# Mutational analysis of a minibinder against a DnaJ domain-containing protein

The target was a DnaJ domain-containing protein from Betaproteobacteria.

Target sequence: MKDYYAVLGVEADASDGALKSAYRRRASEFHPDRNPSPDAAQKFRETQEAYDLLSDPAKRHDHDENRRRSLLENPLATAQDIWKTYMNKLVQ

Starting binder sequence: SEEEELEELLRNIREDMRVLRAIARILIAAAKRGADKGLKAISIVDEMYSQLEELEKKADKRMKIRVRAMMEFLELVRKELEEIEAER

A model of the two together, with the target as the first chain:
Amino acid sequence: MKDYYAVLGVEADASDGALKSAYRRRASEFHPDRNPSPDAAQKFRETQEAYDLLSDPAKRHDHDENRRRSLLENPLATAQDIWKTYMNKLVQ
Amino acid sequence: SEEEELEELLRNIREDMRVLRAIARILIAAAKRGADKGLKAISIVDEMYSQLEELEKKADKRMKIRVRAMMEFLELVRKELEEIEAER
């Protein structure tokens, strides 16, 4: 399961303001005009996807419920998924 | 400017630490629930550390600073997990 909070580099209890700030920072970092990396466009789209989901209350609720269930059933796998998501952003 | 670059590095480090703290809380809580989870949590930390070591080899100066800070935090997490196992 992809952890969209890790995509934005914020905690799961982040306020709407913190989500927006993180989105703006990440979008600027990966903007194709300012980032010549071959993966910048993909990272830009992933950042937009994360914010689109987390800024919508219904979608955020579903994501949080899935995350909560994963923590109860498979906490170690959940930690690995958070790390995998974040590490993928670091290497590119 | 150098000041702007330092501020960006510090923001990145804060983001790195937020994610690592979230992971650490999950691993430590799982380890307290049973020895099988404690040993698995330690193996997860070791895998994370190894991946960061590989990243450090290819990283530029600023990314090396970030990676080393993350590795130092993982050393503390590993020590706490080992203490949980030792007290069992």
């Amino acid at each position: 399961m992809k952890d969209y909070y890790a995509v934005l580099g914020v905690e799961a209890d982040a306020s709407d303001g913190a989500l927006k700030s993180a989105y703006r920072r990440r979008a600027s970092e990966f903007h194709p005009d300012r980032n010549p990396s071959p993966d910048a466009a993909q990272k830009f789209r992933e950042t937009q996807e994360a914010y689109d989901l987390l800024s919508d209350p219904a979608k955020r609720h579903d994501h949080d419920e899935n995350r909560r269930r994963s923590l109860l059933e498979n906490p170690l796998a959940t930690a690995q998924d958070i790390w995998k998501t974040y590490m993928n952003k670091l290497v590119q | 400017s150098e000041e702007e670059e330092l501020e960006e590095l510090l923001r990145n480090i804060r983001e790195d630490m937020r994610v690592l703290r979230a992971i650490a809380r999950i691993l430590i809580a799982a380890a307290k629930r049973g020895a099988d989870k404690g040993l698995k949590a330690i193996s997860i930390v070791d895998e994370m550390y190894s991946q960061l070591e590989e990243l450090e080899k290819k990283a530029d100066k600023r990314m090396k600073i970030r990676v080393r800070a993350m590795m130092e935090f993982l050393e503390l997490v590993r020590k706490e997990l080992e203490e949980i196992e030792a007290e069992r």

All structures and effects on binding were predicted computationally, and none was measured.

## 1. R11Q

R11Q was expected to leave binding about as it was, so the starting design remained the reference, the best design so far. On binder helix 1, Arg11 had rested against the like-charged target Arg25. Glutamine kept the contact without the charge, and binder Asn12 gained a hydrogen bond to the same arginine, but this brought no evident benefit.

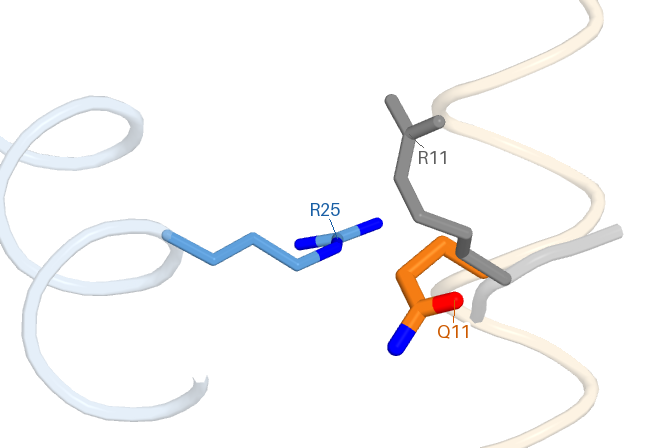
R11Q beside target Arg25, with the old side chain in gray, the new one in orange and the target in blue. These views use one predicted model apiece and draw its polar contacts as dashes; only those that persist from model to model count as bonds in the text.

## 2. R18A

With the reference as the baseline, R18A kept predicted affinity roughly level and was not retained. Arg18, on helix 1, had touched target Glu11 while lying near the positive target Arg25. Alanine only grazed the target's Gly9–Glu11 loop, but binder Val19 reached Gly9 and binder Arg21 formed a salt bridge with Glu11, perhaps in compensation.

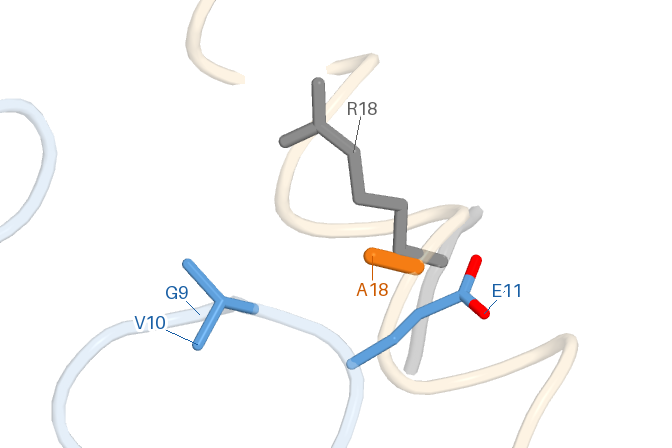
R18A with target Gly9, Val10 and Glu11.

## 3. Q51D

Introducing Q51D into helix 2 left the binder's computed affinity essentially unchanged, and the reference stood. Aspartate preserved glutamine's hydrogen bond to target Trp83 and added packing against Trp83 and Met87, while binder Glu47 gained a hydrogen bond to target Gln80. Either side chain could apparently serve as an acceptor for the indole NH.

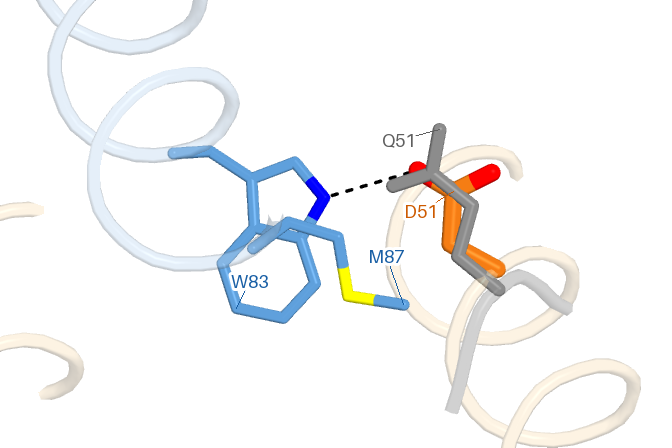
Q51D with target Trp83 and Met87.

## 4. R62P

R62P, compared with the reference, was predicted to preserve affinity and was not adopted. Neither residue at this helix 3 position made lasting contact with the target, which probably explained the tolerance. A new salt bridge between binder Glu15 and target Lys89 gave no net advantage.

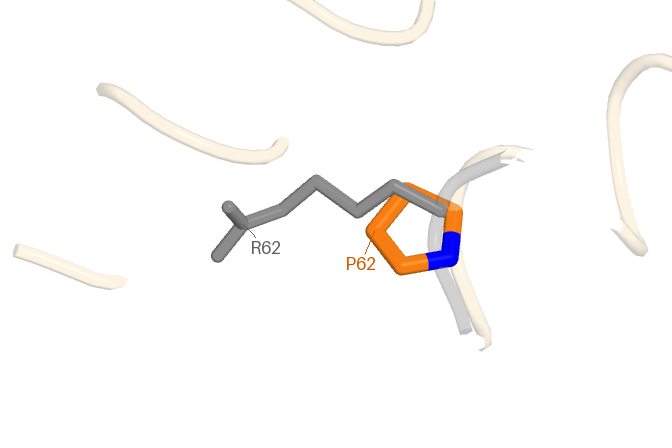
R62P, with no target residue near enough to be drawn.

## 5. R11Q/E15D/A22T

In the R11Q/E15D/A22T variant, the binder's modelled hold on the target was stronger, and this candidate became the reference. All three mutations lay on helix 1. Gln11 met target Arg25 without a like charge, Asp15 kept glutamate's salt bridges to target Arg25 and Arg26, and Thr22 brushed target Arg67 and Ile82, where alanine had made no stable contact. Binder Glu8 also no longer lay close to target Glu29.

The shorter aspartate may have held its salt bridges at a smaller cost in flexibility. However, only R11Q had been examined alone, without effect, so no single mutation could be credited.

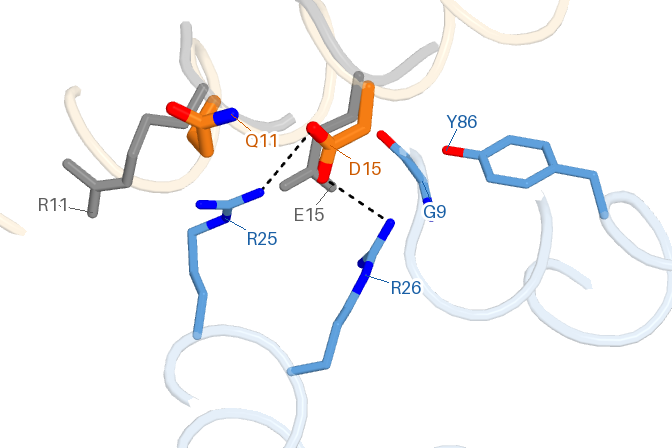
E15D and R11Q with target Gly9, Arg25, Arg26 and Tyr86.

## 6. L27Y/A41M/M70W

If tested, L27Y/A41M/M70W would be expected to come out far behind the reference, and it was discarded. Leu27, Ala41 and Met70, one on each binder helix, had contacted target Ala79, Leu76 (faintly) and Leu90, respectively. The candidate could not be placed reliably on the target. Three bulkier side chains may have crowded the interface, but no contacts were available to confirm this.

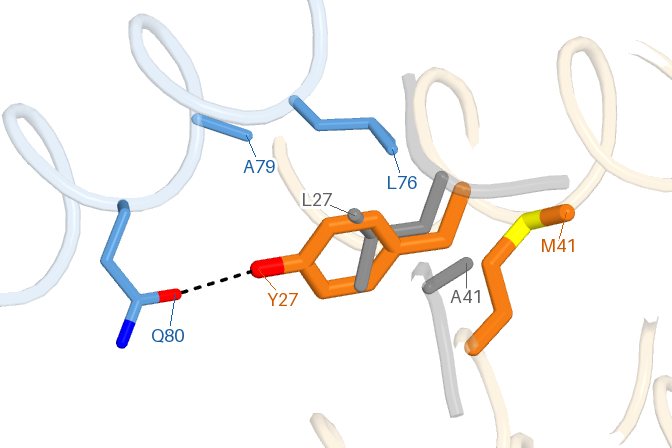
L27Y and A41M with target Leu76, Ala79 and Gln80.

## 7. R18A

R18A, now added to R11Q/E15D/A22T, was expected to improve binding and was carried forward. As before, it removed a positive charge near target Arg25, while binder Val19 reached target Gly9 and binder Arg21 paired with target Glu11, which Arg18 had touched. This time Ala18 also settled against target Val10. That closer fit may explain why a previously neutral mutation helped in this background.

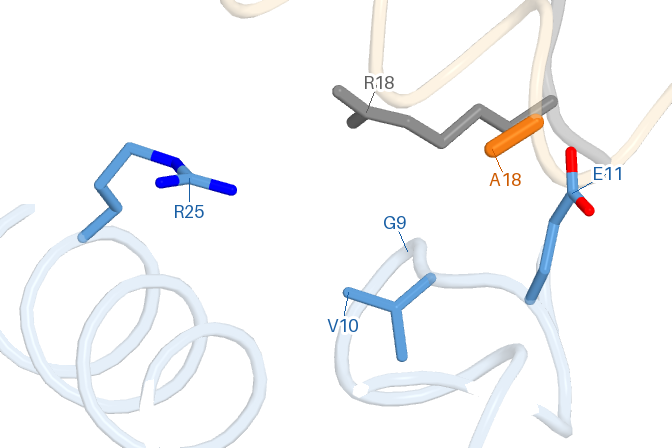
R18A with target Gly9, Val10, Glu11 and Arg25.

## 8. Q11R

Relative to the new reference, the reversion Q11R lowered predicted affinity, so Gln11 was kept. Both residues lay against target Arg25, but arginine restored the like charge, and binder Arg14 now also approached that residue. Repulsion was a plausible cause, although the neutral exchange in candidate 1 suggested that its cost depended on the surrounding sequence.

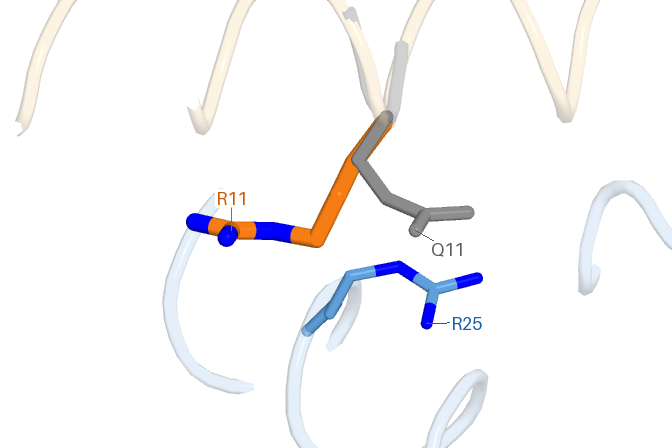
Q11R beside target Arg25.

## 9. L52F

Introducing L52F into helix 2 increased the binder's computed affinity, and the candidate became the reference. Like leucine, phenylalanine lay against target Trp83, and its broad aromatic ring may have suited the indole better. Binder Gln51 gained packing with Trp83 and binder Val19 with target Ala6, whereas binder Leu20 and Leu55 drew back from target Trp83 and Leu90, respectively.

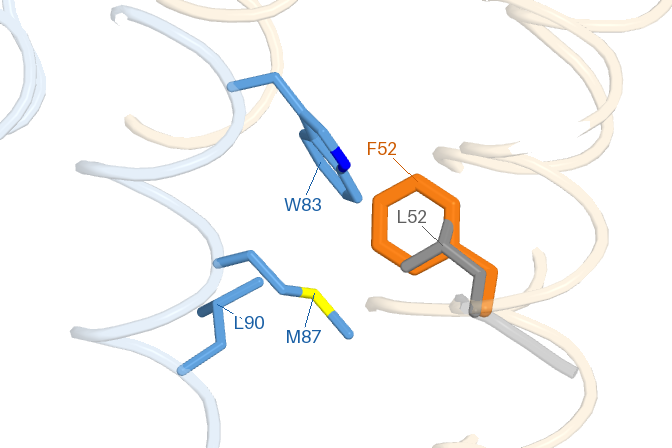
L52F with target Trp83, Met87 and Leu90.

## 10. Q11E/D15V/T22R

Q11E/D15V/T22R, compared with the reference, was predicted to reduce affinity greatly and was rejected. Binder Glu11 still touched target Arg25 but formed no salt bridge. Val15 kept contact with target Gly9 while forfeiting aspartate's bridges to target Arg25 and Arg26. Arg22 reached further than threonine, pairing with target Asp3 and touching Tyr5, but lay near the like-charged target Arg67. Binder Ala18 and Val19 also lost contacts with the target loop. Removal of the Asp15 bridges probably contributed, though it was not isolated.

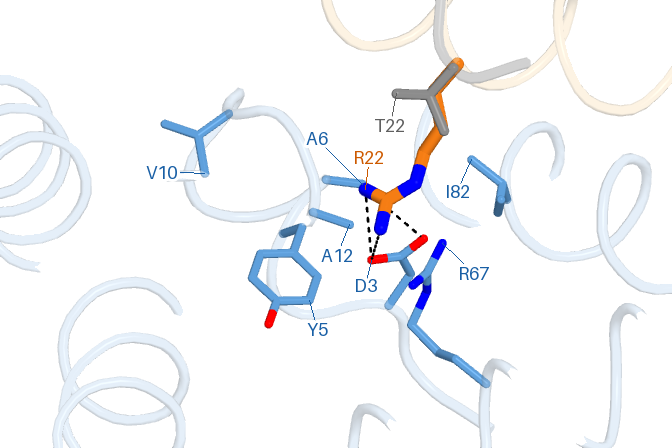
T22R with target Asp3, Tyr5, Ala6, Val10, Ala12, Arg67 and Ile82.

## 11. R25L/F52H/R66N

In the R25L/F52H/R66N variant, the predicted hold on the target was much weaker, and the reference stood. Replacing the binder's own Arg25, on helix 1, removed a salt bridge to target Glu11. His52 stayed against target Trp83 with a more polar ring. Binder Asp16 lost a hydrogen bond to target Tyr86 and paired with target Lys89, whose like-charged neighbour on binder helix 3, Arg66, was now a non-contacting asparagine. Any relief from repulsion appeared to be outweighed by the other changes.

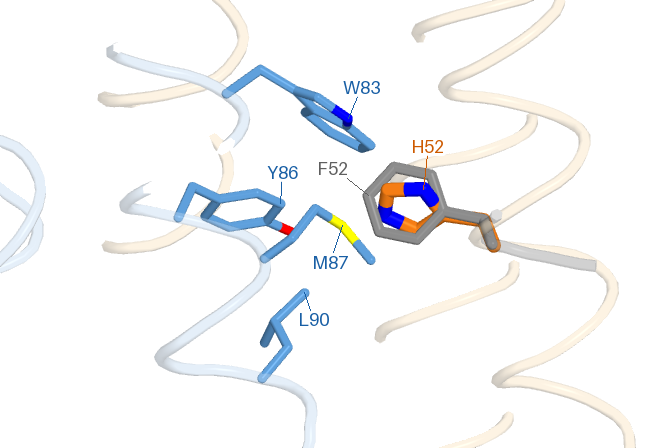
F52H with target Trp83, Tyr86, Met87 and Leu90.

## 12. D16N/L20I/A41L

In a test, D16N/L20I/A41L would be expected to fall far behind the reference, and it was dropped. On helix 1, Asp16 had hydrogen-bonded to and rested against target Tyr86, while binder Leu20 and Ala41 had only skimmed target Trp83 and Leu76. No dependable bound arrangement emerged, leaving the cause unresolved. Candidate 6 had also enlarged Ala41, hinting at limited room there.

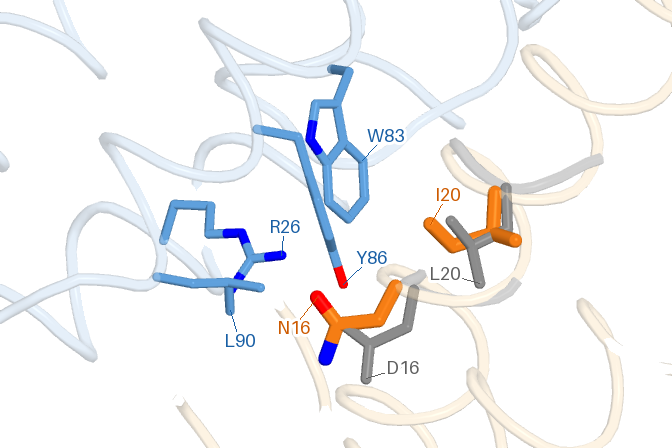
D16N and L20I with target Arg26, Trp83, Tyr86 and Leu90.

## 13. Q11R/K37N/Q51D

Q11R/K37N/Q51D was expected to weaken binding substantially and was not retained. Binder Arg11 still met target Arg25, and Asn37, on helix 2, kept lysine's contact with target Leu76. Asp51 lay against target Trp83 but, unlike in candidate 3, lacked the hydrogen bond, and binder Val19 lost target Ala6. Q11R had already been unfavorable in candidate 8, yet these modest contact changes did not fully explain so large a loss.

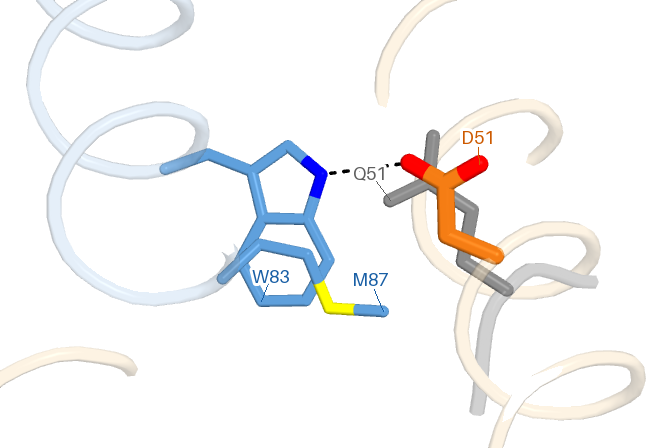
Q51D with target Trp83 and Met87.

## 14. R25Y

With the reference as the baseline, R25Y lowered computed affinity and was set aside. Binder Arg25 had formed a salt bridge with target Glu11, whereas tyrosine found no lasting partner. Binder Ala18 gained contact with Glu11 but could not complement its charge. This single mutation suggested that the ion pair was useful in itself.

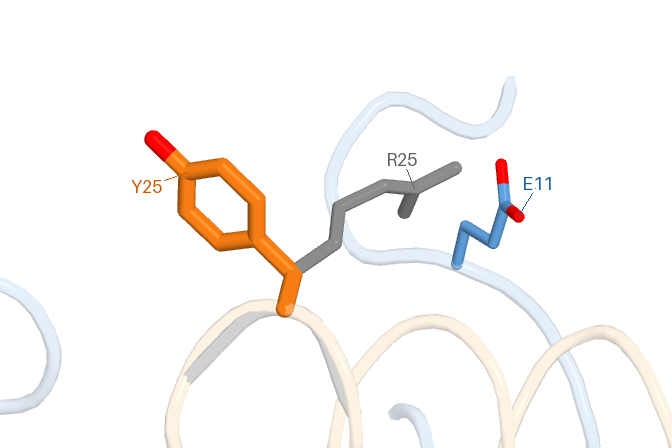
Binder mutation R25Y beside target Glu11.

## 15. R21M

Introducing R21M into helix 1 decreased the binder's predicted affinity, so Arg21 was kept. Methionine, also long and flexible but uncharged, reduced the salt bridge with target Glu11 to a glancing contact. With no other contacts changed, the result implied that binder Arg21, like binder Arg25 a turn away, contributed through its charge.

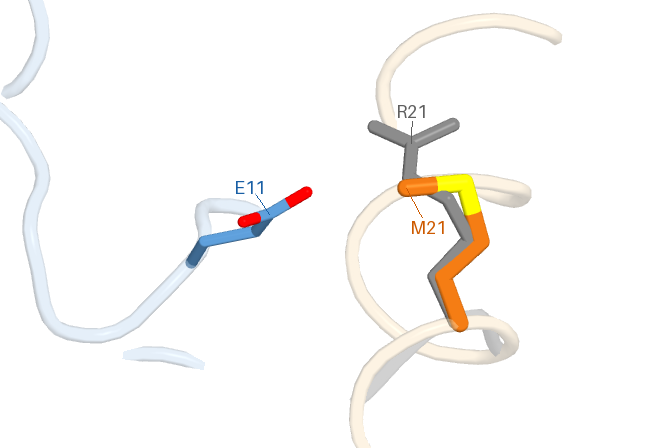
R21M beside target Glu11.

## 16. K37L

K37L, compared with the reference, was predicted to reduce affinity and was not adopted. Leucine maintained lysine's contact with target Leu76, but binder Ala30 lost its own contact with that residue, and binder Val19 parted from target Ala6. The branched side chain may have shifted the neighbouring packing, so that greater hydrophobicity did not produce a better fit.

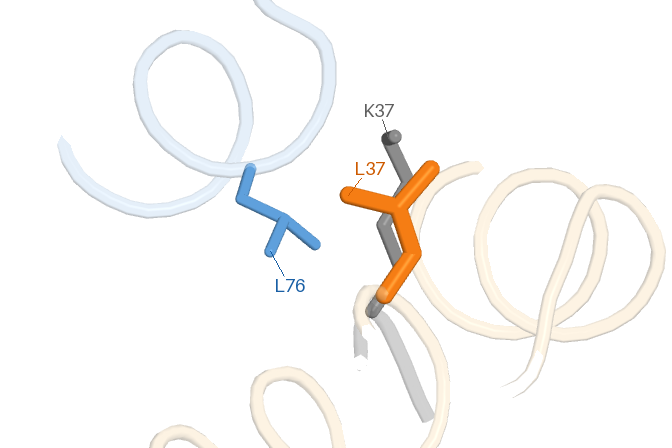
K37L beside target Leu76.

## 17. R25W

In the R25W variant, the binder's modelled hold was far weaker, and the reference stood. Tryptophan exchanged the salt bridge to target Glu11 for packing against target Arg68, Leu71 and Leu72. Binder Thr22 and Arg33 gained hydrogen bonds to target Arg67 and the Leu72 backbone, respectively. Earlier in helix 1, however, Gln11 lost its contact with target Arg25, and Asp15 lost both its bridge to that arginine and its contact with target Gly9. The new interactions may have drawn the helix away from more valuable ones.

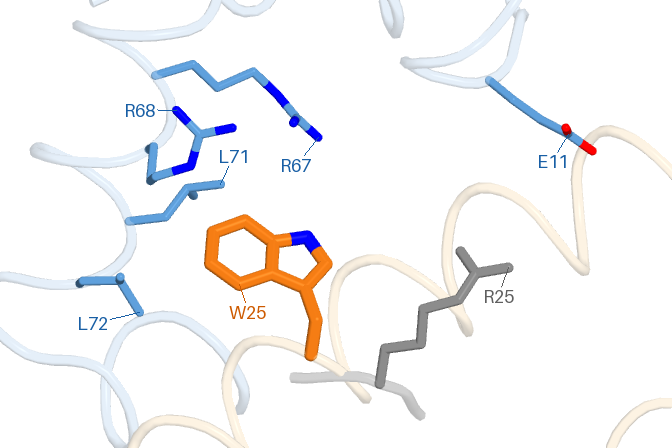
Binder mutation R25W with target Glu11, Arg67, Arg68, Leu71 and Leu72.

## 18. M48S

If tested, M48S would be expected to come out about level with the reference, and it was not carried forward. The small, polar serine on helix 2 still touched target Trp83, as methionine had. Binder Leu20 regained its packing with Trp83, and binder Phe52 replaced Leu55 against target Met87, suggesting that neighbouring residues made up for the lost bulk.

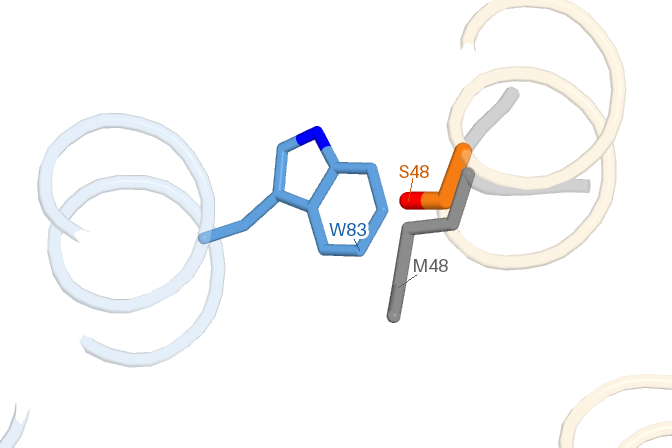
M48S beside target Trp83.

## 19. V19M/R21N/L55I

V19M/R21N/L55I was expected to weaken binding and was rejected. Met19 added target Val10 to valine's contacts with Ala6, Gly9 and Tyr86, and Ile55, on helix 2, reached target Val91 as well as Met87. However, Asn21 scarcely met target Glu11, and binder Arg25 lost its salt bridge there too. Binder Asp15 and Ala18 also left target Gly9 and Val10. The lost charge pairing was a likely contributor, consistent with R21M.

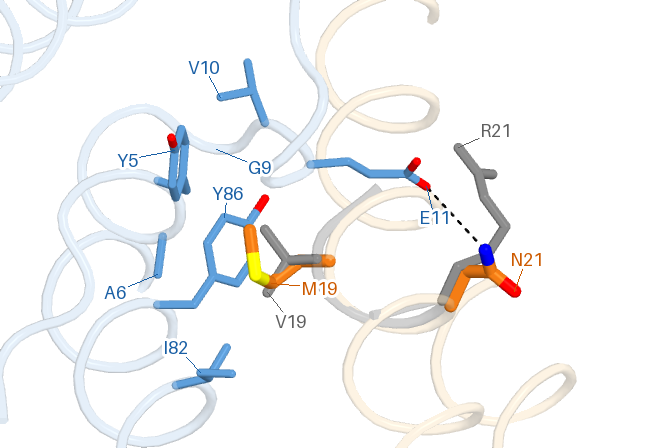
V19M and R21N with target Tyr5, Ala6, Gly9, Val10, Glu11, Ile82 and Tyr86.

## The final design and the target's preferences

The best design was candidate 9, which carried R11Q/E15D/R18A/A22T/L52F and was predicted to bind far better than the starting design, with a confidently modelled interface.

Final binder sequence: SEEEELEELLQNIRDDMAVLRTIARILIAAAKRGADKGLKAISIVDEMYSQFEELEKKADKRMKIRVRAMMEFLELVRKELEEIEAER

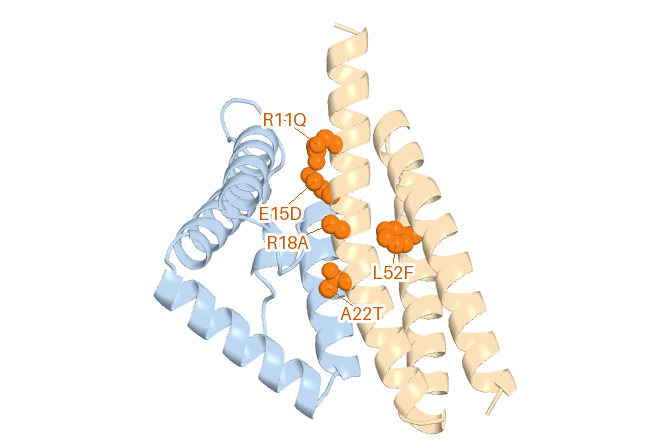
The final complex, with the target in pale blue, the binder in pale orange and the side chains that differ from the start as orange spheres.

Along binder helix 1, the predictions favored charges matched to the local target surface. Target Arg25 and Arg26 were best met by an acidic residue at position 15, flanked by a neutral glutamine at 11 and a small alanine at 18, although the benefit of those neighbours depended on the background. Target Glu11 called for arginine at both 21 and 25, since every candidate replacing either fared worse.

The remaining interface was largely nonpolar. Target Trp83 was surrounded by binder Ile23, Met48, the hydrogen-bonding Gln51 and Phe52, with phenylalanine preferred to leucine at 52 and serine tolerated at 48. Binder Asp16 and Val19 engaged target Tyr86, while binder Ile26, Leu27, Ala30, Lys37, Lys40 and Ile44 covered the target surface around Pro75, Leu76 and Ala79. Most of these positions were never varied alone.

Overall, the predictions favored keeping positive charge away from target Arg25 and avoiding aromatics at binder position 25, leucine at 37 and, less certainly, added bulk at 41. They favored preserving the salt bridges from positions 15, 21 and 25 over trading them for additional packing.